The starting design is an 81-residue minibinder, a helix and four strands, lying against a DUF4194 domain-containing protein from Comamonadaceae.

Target: MENGTDAAQAPSGPATVDATQASDGDAPPRTAPALRQAVQELLKTGVLEQAAKPRLFALLAAQPRQVEAILEPLDLRLRVDELRGLAFVAVAQGHPGDGGDAGAADGVDGLDDDWSHPLVRRQRLTLEQSLLLAILRREFLQQEQEAGIGAVVRLPVDKLLPQLEIYLGATGSDMQDRRRLGQLLEGLRGHGMVSEVDAQECITIRPLIVHLANPENLQALLACLHAMAAATEADDAHNGGNGDSNGEDNDAQELA

Starting design: GMDLLEAFVEVIKAAKKILKENPDDGKKKVIKKQVEDDDGKVDIKIKVKPDDDDDDKIKEVVRLRLKFQPGLIEFEIEIKL

Computed backbone of the complex, before any changes:
Amino acid sequence: MENGTDAAQAPSGPATVDATQASDGDAPPRTAPALRQAVQELLKTGVLEQAAKPRLFALLAAQPRQVEAILEPLDLRLRVDELRGLAFVAVAQGHPGDGGDAGAADGVDGLDDDWSHPLVRRQRLTLEQSLLLAILRREFLQQEQEAGIGAVVRLPVDKLLPQLEIYLGATGSDMQDRRRLGQLLEGLRGHGMVSEVDAQECITIRPLIVHLANPENLQALLACLHAMAAATEADDAHNGGNGDSNGEDNDAQELA
Amino acid sequence: GMDLLEAFVEVIKAAKKILKENPDDGKKKVIKKQVEDDDGKVDIKIKVKPDDDDDDKIKEVVRLRLKFQPGLIEFEIEIKL
Repeated sequence: MENGTDAAQAPSGPATVDATQASDGDAPPRTAPALRQAVQELLKTGVLEQAAKPRLFALLAAQPRQVEAILEPLDLRLRVDELRGLAFVAVAQGHPGDGGDAGAADGVDGLDDDWSHPLVRRQRLTLEQSLLLAILRREFLQQEQEAGIGAVVRLPVDKLLPQLEIYLGATGSDMQDRRRLGQLLEGLRGHGMVSEVDAQECITIRPLIVHLANPENLQALLACLHAMAAATEADDAHNGGNGDSNGEDNDAQELA
Repeated sequence: GMDLLEAFVEVIKAAKKILKENPDDGKKKVIKKQVEDDDGKVDIKIKVKPDDDDDDKIKEVVRLRLKFQPGLIEFEIEIKL
């Protein structure tokens, strides 16, 4: 039985290898069914938690090179956080120009950039959702610091109200503040960041939240923004101070 | 250093300051900066679009894009001032 059955495995080509299966003697055998199932489950949402699917998680964690080989044609990489029981994919760095930051020449059309992977869905967050997400990440890490990495982080929703008020302000009534928090948590639940609110009015924060963002990237961006502001002030002060040989025609001088 | 929340708040504050210091041209203004490392990419696009004649409703759009892909989701934040 040759390709007559469903030998879709790669008839391609140059007509060369006629695709009788034997003629491809060095083709690898099929990936084991259990590993195929684990990768398929991983790809449903890009994330697989040990607590939800411990057998499939173990398969992914035990065979990272084989999983990476399956993901490579999809431009995806495997990341495993064994201490937190988390396996997830990330977009592989392509080579859009050699791996530097050359993905974009300064926003040529700065529109849509090389971030866009066909399997990745872009989720736009409001400012309020983003602040709550950062609050939840802080809370997650604080509880991990106390209970150990990998601990399940469950907390009452009411614990979030004071923190939300600090960063978003109060709405003027406790009822409205609770409603705002509930609506924000619902949005974040849809993104897989928190559980549903349970019968005890508690949520579980998903461990993926540790990997959502790197504060060092934001600090580097902040330094860039501060440098931009300082350059503008130096231009104003320089024009107002003494001449470096000539005035500039920076209209901001009138402000100084 | 700062944790994510503090850094996020400070980036927003710095972006607002830049918008205030650069709004008066009456023209749409786009400022872009980008930082990337192994864990993800962060960029900011600050677009200022002055309201024409409607009182003081200047619409400023700061797009802070936190690009990290834990899974098959990329998060992006757009702030309207």

The binder's helix rests on target helices around A134 and L222, while its fourth strand pairs with the target strand from R121 to L125. Throughout, names such as R121 denote target residues, and positions denote the binder's. All structures and binding changes here are computed predictions, not observations.

## Design 1: Proline and strand 4

The replacements are M to S at position 2, P to R at 70 and E to W at 74. The methionine touches Q219 and L222, the proline touches F88, L208 and L212, and the glutamate salt-bridges R122. Predicted affinity is compromised.

Serine hydrogen-bonds to Q219, arginine reaches H211, and tryptophan lies against V120 and R122. These contacts may not repay the lost packing on L222 and L208.

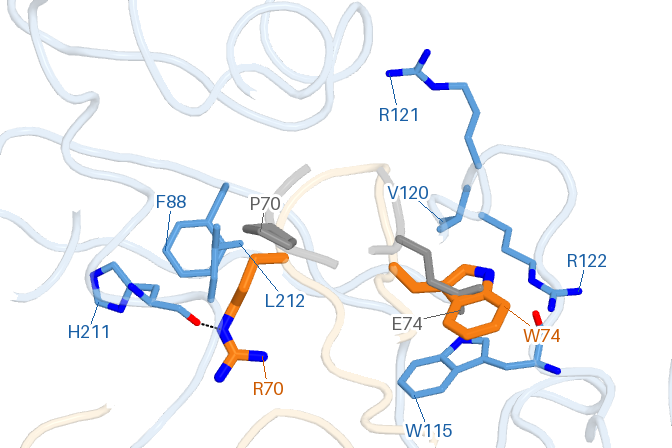
E to W at 74 and P to R at 70 near target F88 and R122, with old side chains gray, new ones orange and target residues blue. The close-ups each come from a single predicted structure, whose polar contacts are dashed; some don't hold up in repeat predictions, and the text doesn't count them.

## Design 2: Two aspartates

D to W at position 3 replaces a salt-bridge partner of R138, and D to Y at 37 a hydrogen-bond partner of N214 and N217. Afterward, predicted affinity is lower.

Tryptophan lies against R138 and tyrosine against N217, but packing seems a poor substitute for the polar bonds.

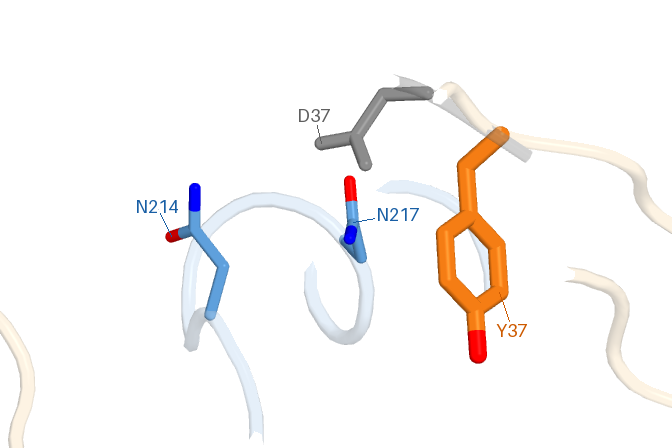
D to Y at 37 beside target N214 and N217.

## Design 3: Across the sheet

This design combines D to K at position 43, K to R at 67 and E to I at 74. The aspartate has no steady partner, the lysine grazes D114, and the glutamate pairs with R122. The modeled binder appears to match the running best, still the start.

Arginine and isoleucine both meet W115, and the strand pairing survives. The salt bridge from position 74 looks replaceable.

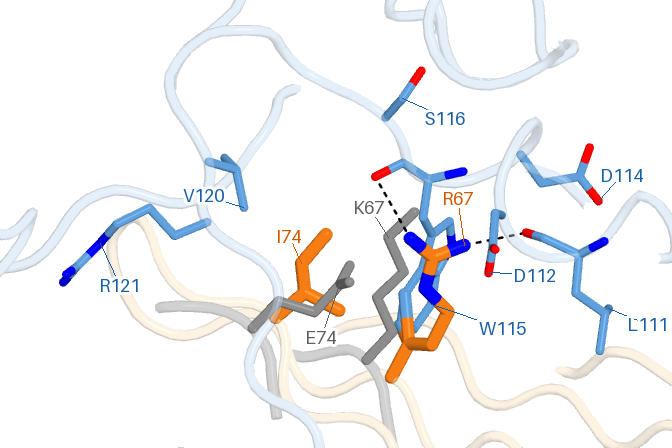
E to I at 74 and K to R at 67 near target W115 and V120.

## Design 4: Start of the helix

L to M at position 4 alters a contact with A134, R137, P215 and L218, and F to L at 8 one with L127, S130 and L131. Modeled together, they appear to leave binding unaffected.

Methionine keeps A134 and R137, and leucine keeps S130 and L131, which may be enough.

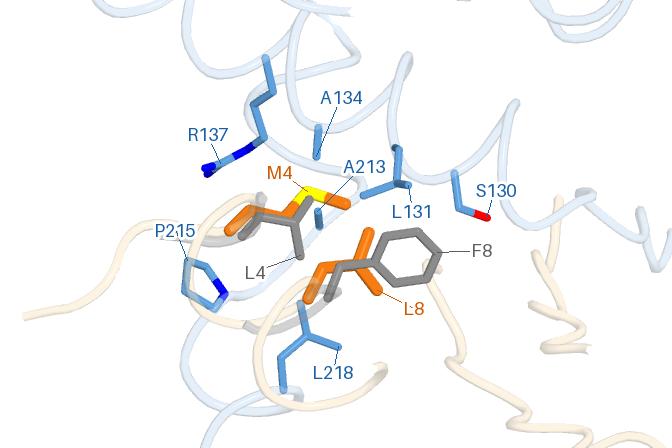
L to M at 4 and F to L at 8 near target L131 and A134.

## Design 5: Along the helix

Next come L to A at position 5, V to L at 11 and I to T at 18. The leucine touches A134, I135, R138 and Y167, the valine L218 and L222, and the isoleucine L225. Predicted affinity is essentially unaltered.

Alanine keeps only Y167 and threonine makes little contact, but the new leucine reaches L221, perhaps compensating.

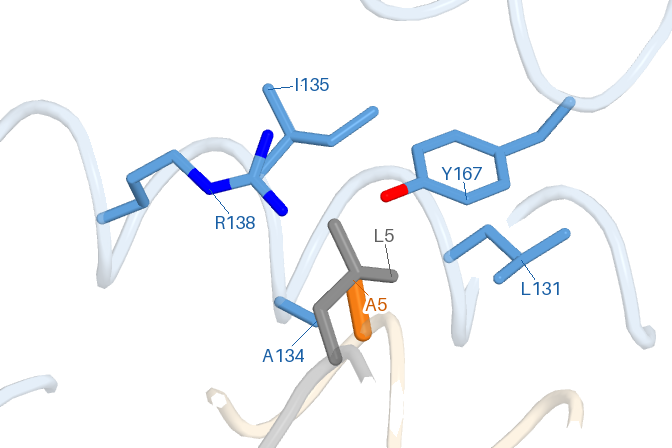
L to A at 5 near target I135 and Y167.

## Design 6: Strand 1 and its loop

V to T at position 30 changes a residue without steady contact, and D to E at 38 one with a backbone hydrogen bond to R79. After these replacements, computed affinity is higher, and this becomes the running best.

Threonine only brushes V108, and glutamate R79 and Q93. The contacts do not explain the gain.

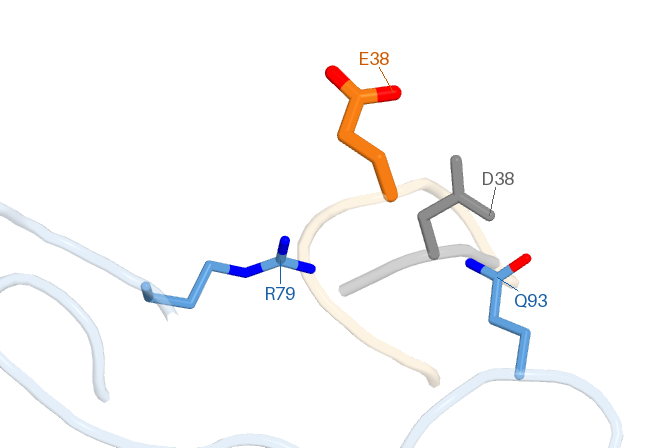
D to E at 38 near target R79 and Q93.

## Design 7: Entering strand 4

Here G to A at position 71 accompanies E to R at 74. The glycine sits lightly against G46 and V89, and the glutamate bonds to S116 and R122. With both in place, the binder is predicted to underperform the running best.

Alanine adds little contact. Arginine keeps the backbone pairing but brings positive charge beside R122, a likely penalty.

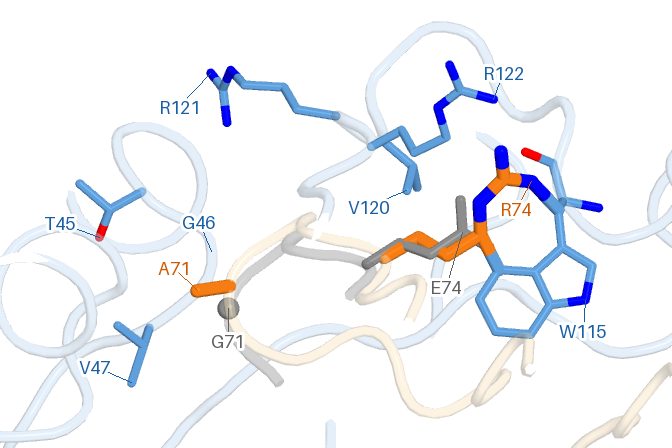
E to R at 74 and G to A at 71 near target G46 and R122.

## Design 8: Helix, loop and strand

The replacements are E to L at position 10, F to I at 68 and E to Y at 76. The first glutamate touches L222, the phenylalanine touches L212 and A213, and the second glutamate salt-bridges R122 and R124. In the model, they impair binding severely.

Leucine keeps L222 and isoleucine keeps L212. Tyrosine lies along both arginines but forfeits the salt bridges, plausibly the main cost.

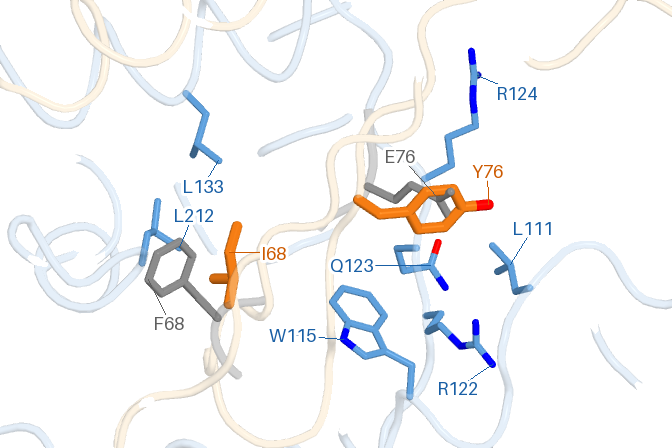
E to Y at 76 and F to I at 68 near target R122, R124 and L212.

## Design 9: Strand 3 and its loop

This design makes R to V at position 63, K to S at 67 and Q to D at 69. The arginine sits near R124, the lysine skims W115, and the glutamine touches A90, V91 and V120. Expected affinity is about unchanged.

Valine and serine lack steady contacts, while aspartate salt-bridges R79. The charges look better matched, but lost packing may cancel that.

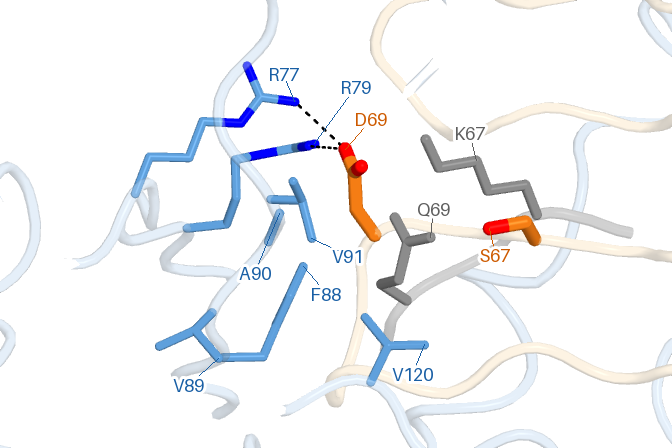
Q to D at 69 and K to S at 67 with target R79 and A90.

## Design 10: Strands 1 and 4

E to D at position 36 comes with F to L at 75. The glutamate hardly reaches Q93, whereas the phenylalanine nestles among Q123, L125, L133, H191, M193 and L212. Afterward, predicted affinity is lower.

Aspartate has no steady partner, and leucine retains only Q123 and L125, probably underfilling this largely hydrophobic pocket.

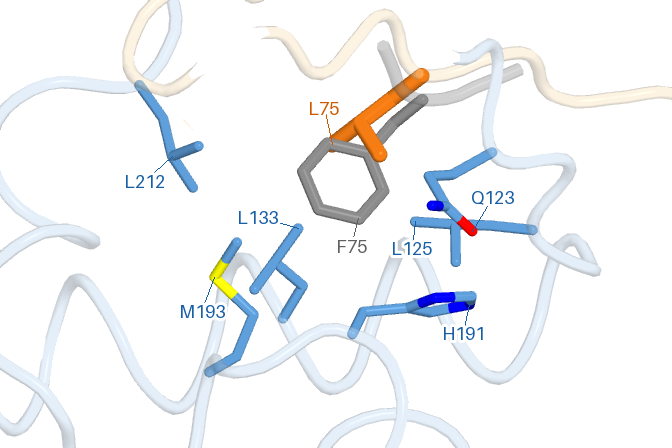
F to L at 75 among target L133, M193 and L212.

## Design 11: Helix end and strand 3

E to D at position 21 shortens an acid near E233, and L to A at 66 trims a light contact with L218. The modeled binder appears to underperform the running best.

Aspartate remains near E233, and alanine grazes W115. Such small changes explain little, though the leucine may support the binder's own fold.

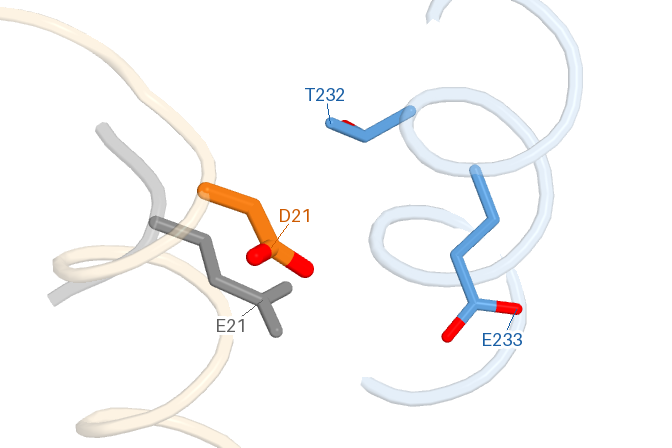
E to D at 21 beside target T232 and E233.

## Design 12: The middle strands

Now come I to V at position 44, K to N at 45 and L to S at 66. The isoleucine touches L221 and L225, the lysine has no steady partner, and the leucine brushes L218. Modeled together, they appear to impair binding.

Valine loses L225, and neither polar replacement engages the target. Reduced hydrophobic bulk is again a plausible cause.

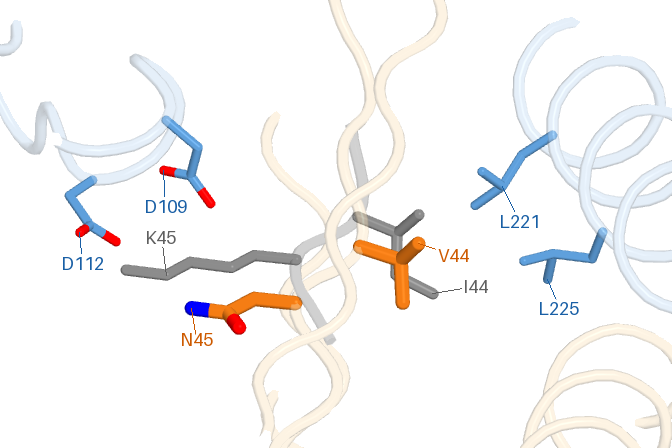
K to N at 45 and I to V at 44 with target D112, L221 and L225.

## Design 13: Two strands and a loop

The replacements are K to R at position 45, F to H at 68 and E to D at 76. The lysine is unengaged, the phenylalanine touches L212 and A213, and the glutamate bridges R122 and R124. Predicted affinity is improved, and all three carry forward.

Arginine salt-bridges D112 and D114, histidine settles against V91 and W115, and aspartate keeps the R122 bridge. Engaging the acidic patch probably helps, though no replacement is tested alone.

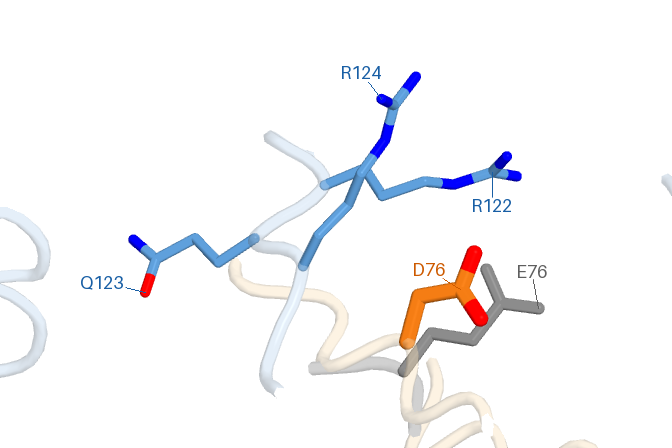
E to D at 76 beside target R122, Q123 and R124.

## Design 14: Three acids

This design makes D to K at position 24, E to S at 36 and D to N at 39. The first aspartate has no steady contact, the glutamate lies near D98, and the second aspartate salt-bridges R79. Afterward, computed affinity is higher, giving a new running best.

The new residues touch the target only lightly. Relieving repulsion near D98 may outweigh the lost salt bridge.

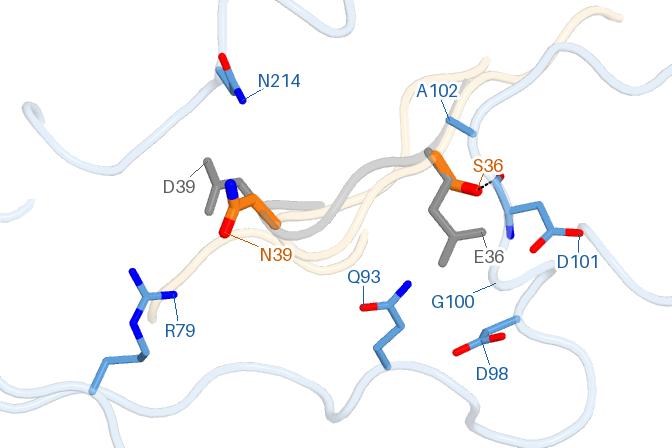
E to S at 36 and D to N at 39 near target R79, D98 and N214.

## Design 15: Two arginines

K to R at position 47 changes an unengaged residue, and E to R at 74 one that hydrogen-bonds to S116. With both in place, the binder is expected to underperform the running best.

Position 47 still finds no partner. Position 74 loses S116 and faces R122, again suggesting repulsion.

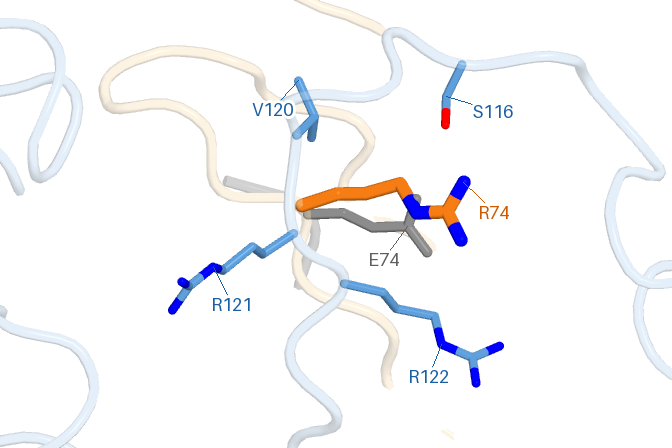
E to R at 74 near target S116 and R122.

## What the target wants

Design 14 is the overall best, predicted to bind far better than the start. It combines the replacements of designs 6, 13 and 14.

Final sequence: GMDLLEAFVEVIKAAKKILKENPKDGKKKTIKKQVSDENGKVDIRIKVKPDDDDDDKIKEVVRLRLKHQPGLIEFDIEIKL

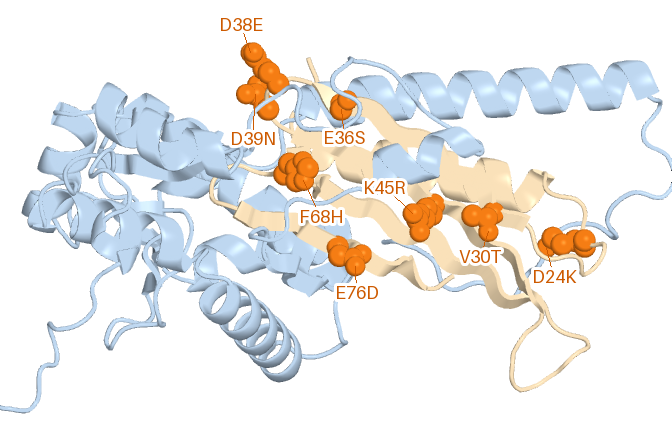
The final complex, with the target pale blue, the binder pale orange and side chains that differ from the start as orange spheres.

The predictions favor a binder that pairs its backbone with the target strand through positions 72, 74 and 76 and fills the adjacent pocket with phenylalanine at 75. Hydrophobic helix positions 4, 5, 8, 11 and 18 form a second contact surface that tolerates some variation. Charge preferences appear local: an acid at 76 for R122, arginine at 45 for D114, and a neutral residue at 36 near D98.

They disfavor arginine at 74, smaller side chains at 44, 66 and 75, and aromatics in place of the acids at 3, 37 and 76. Because every design changes several positions, each preference remains an inference.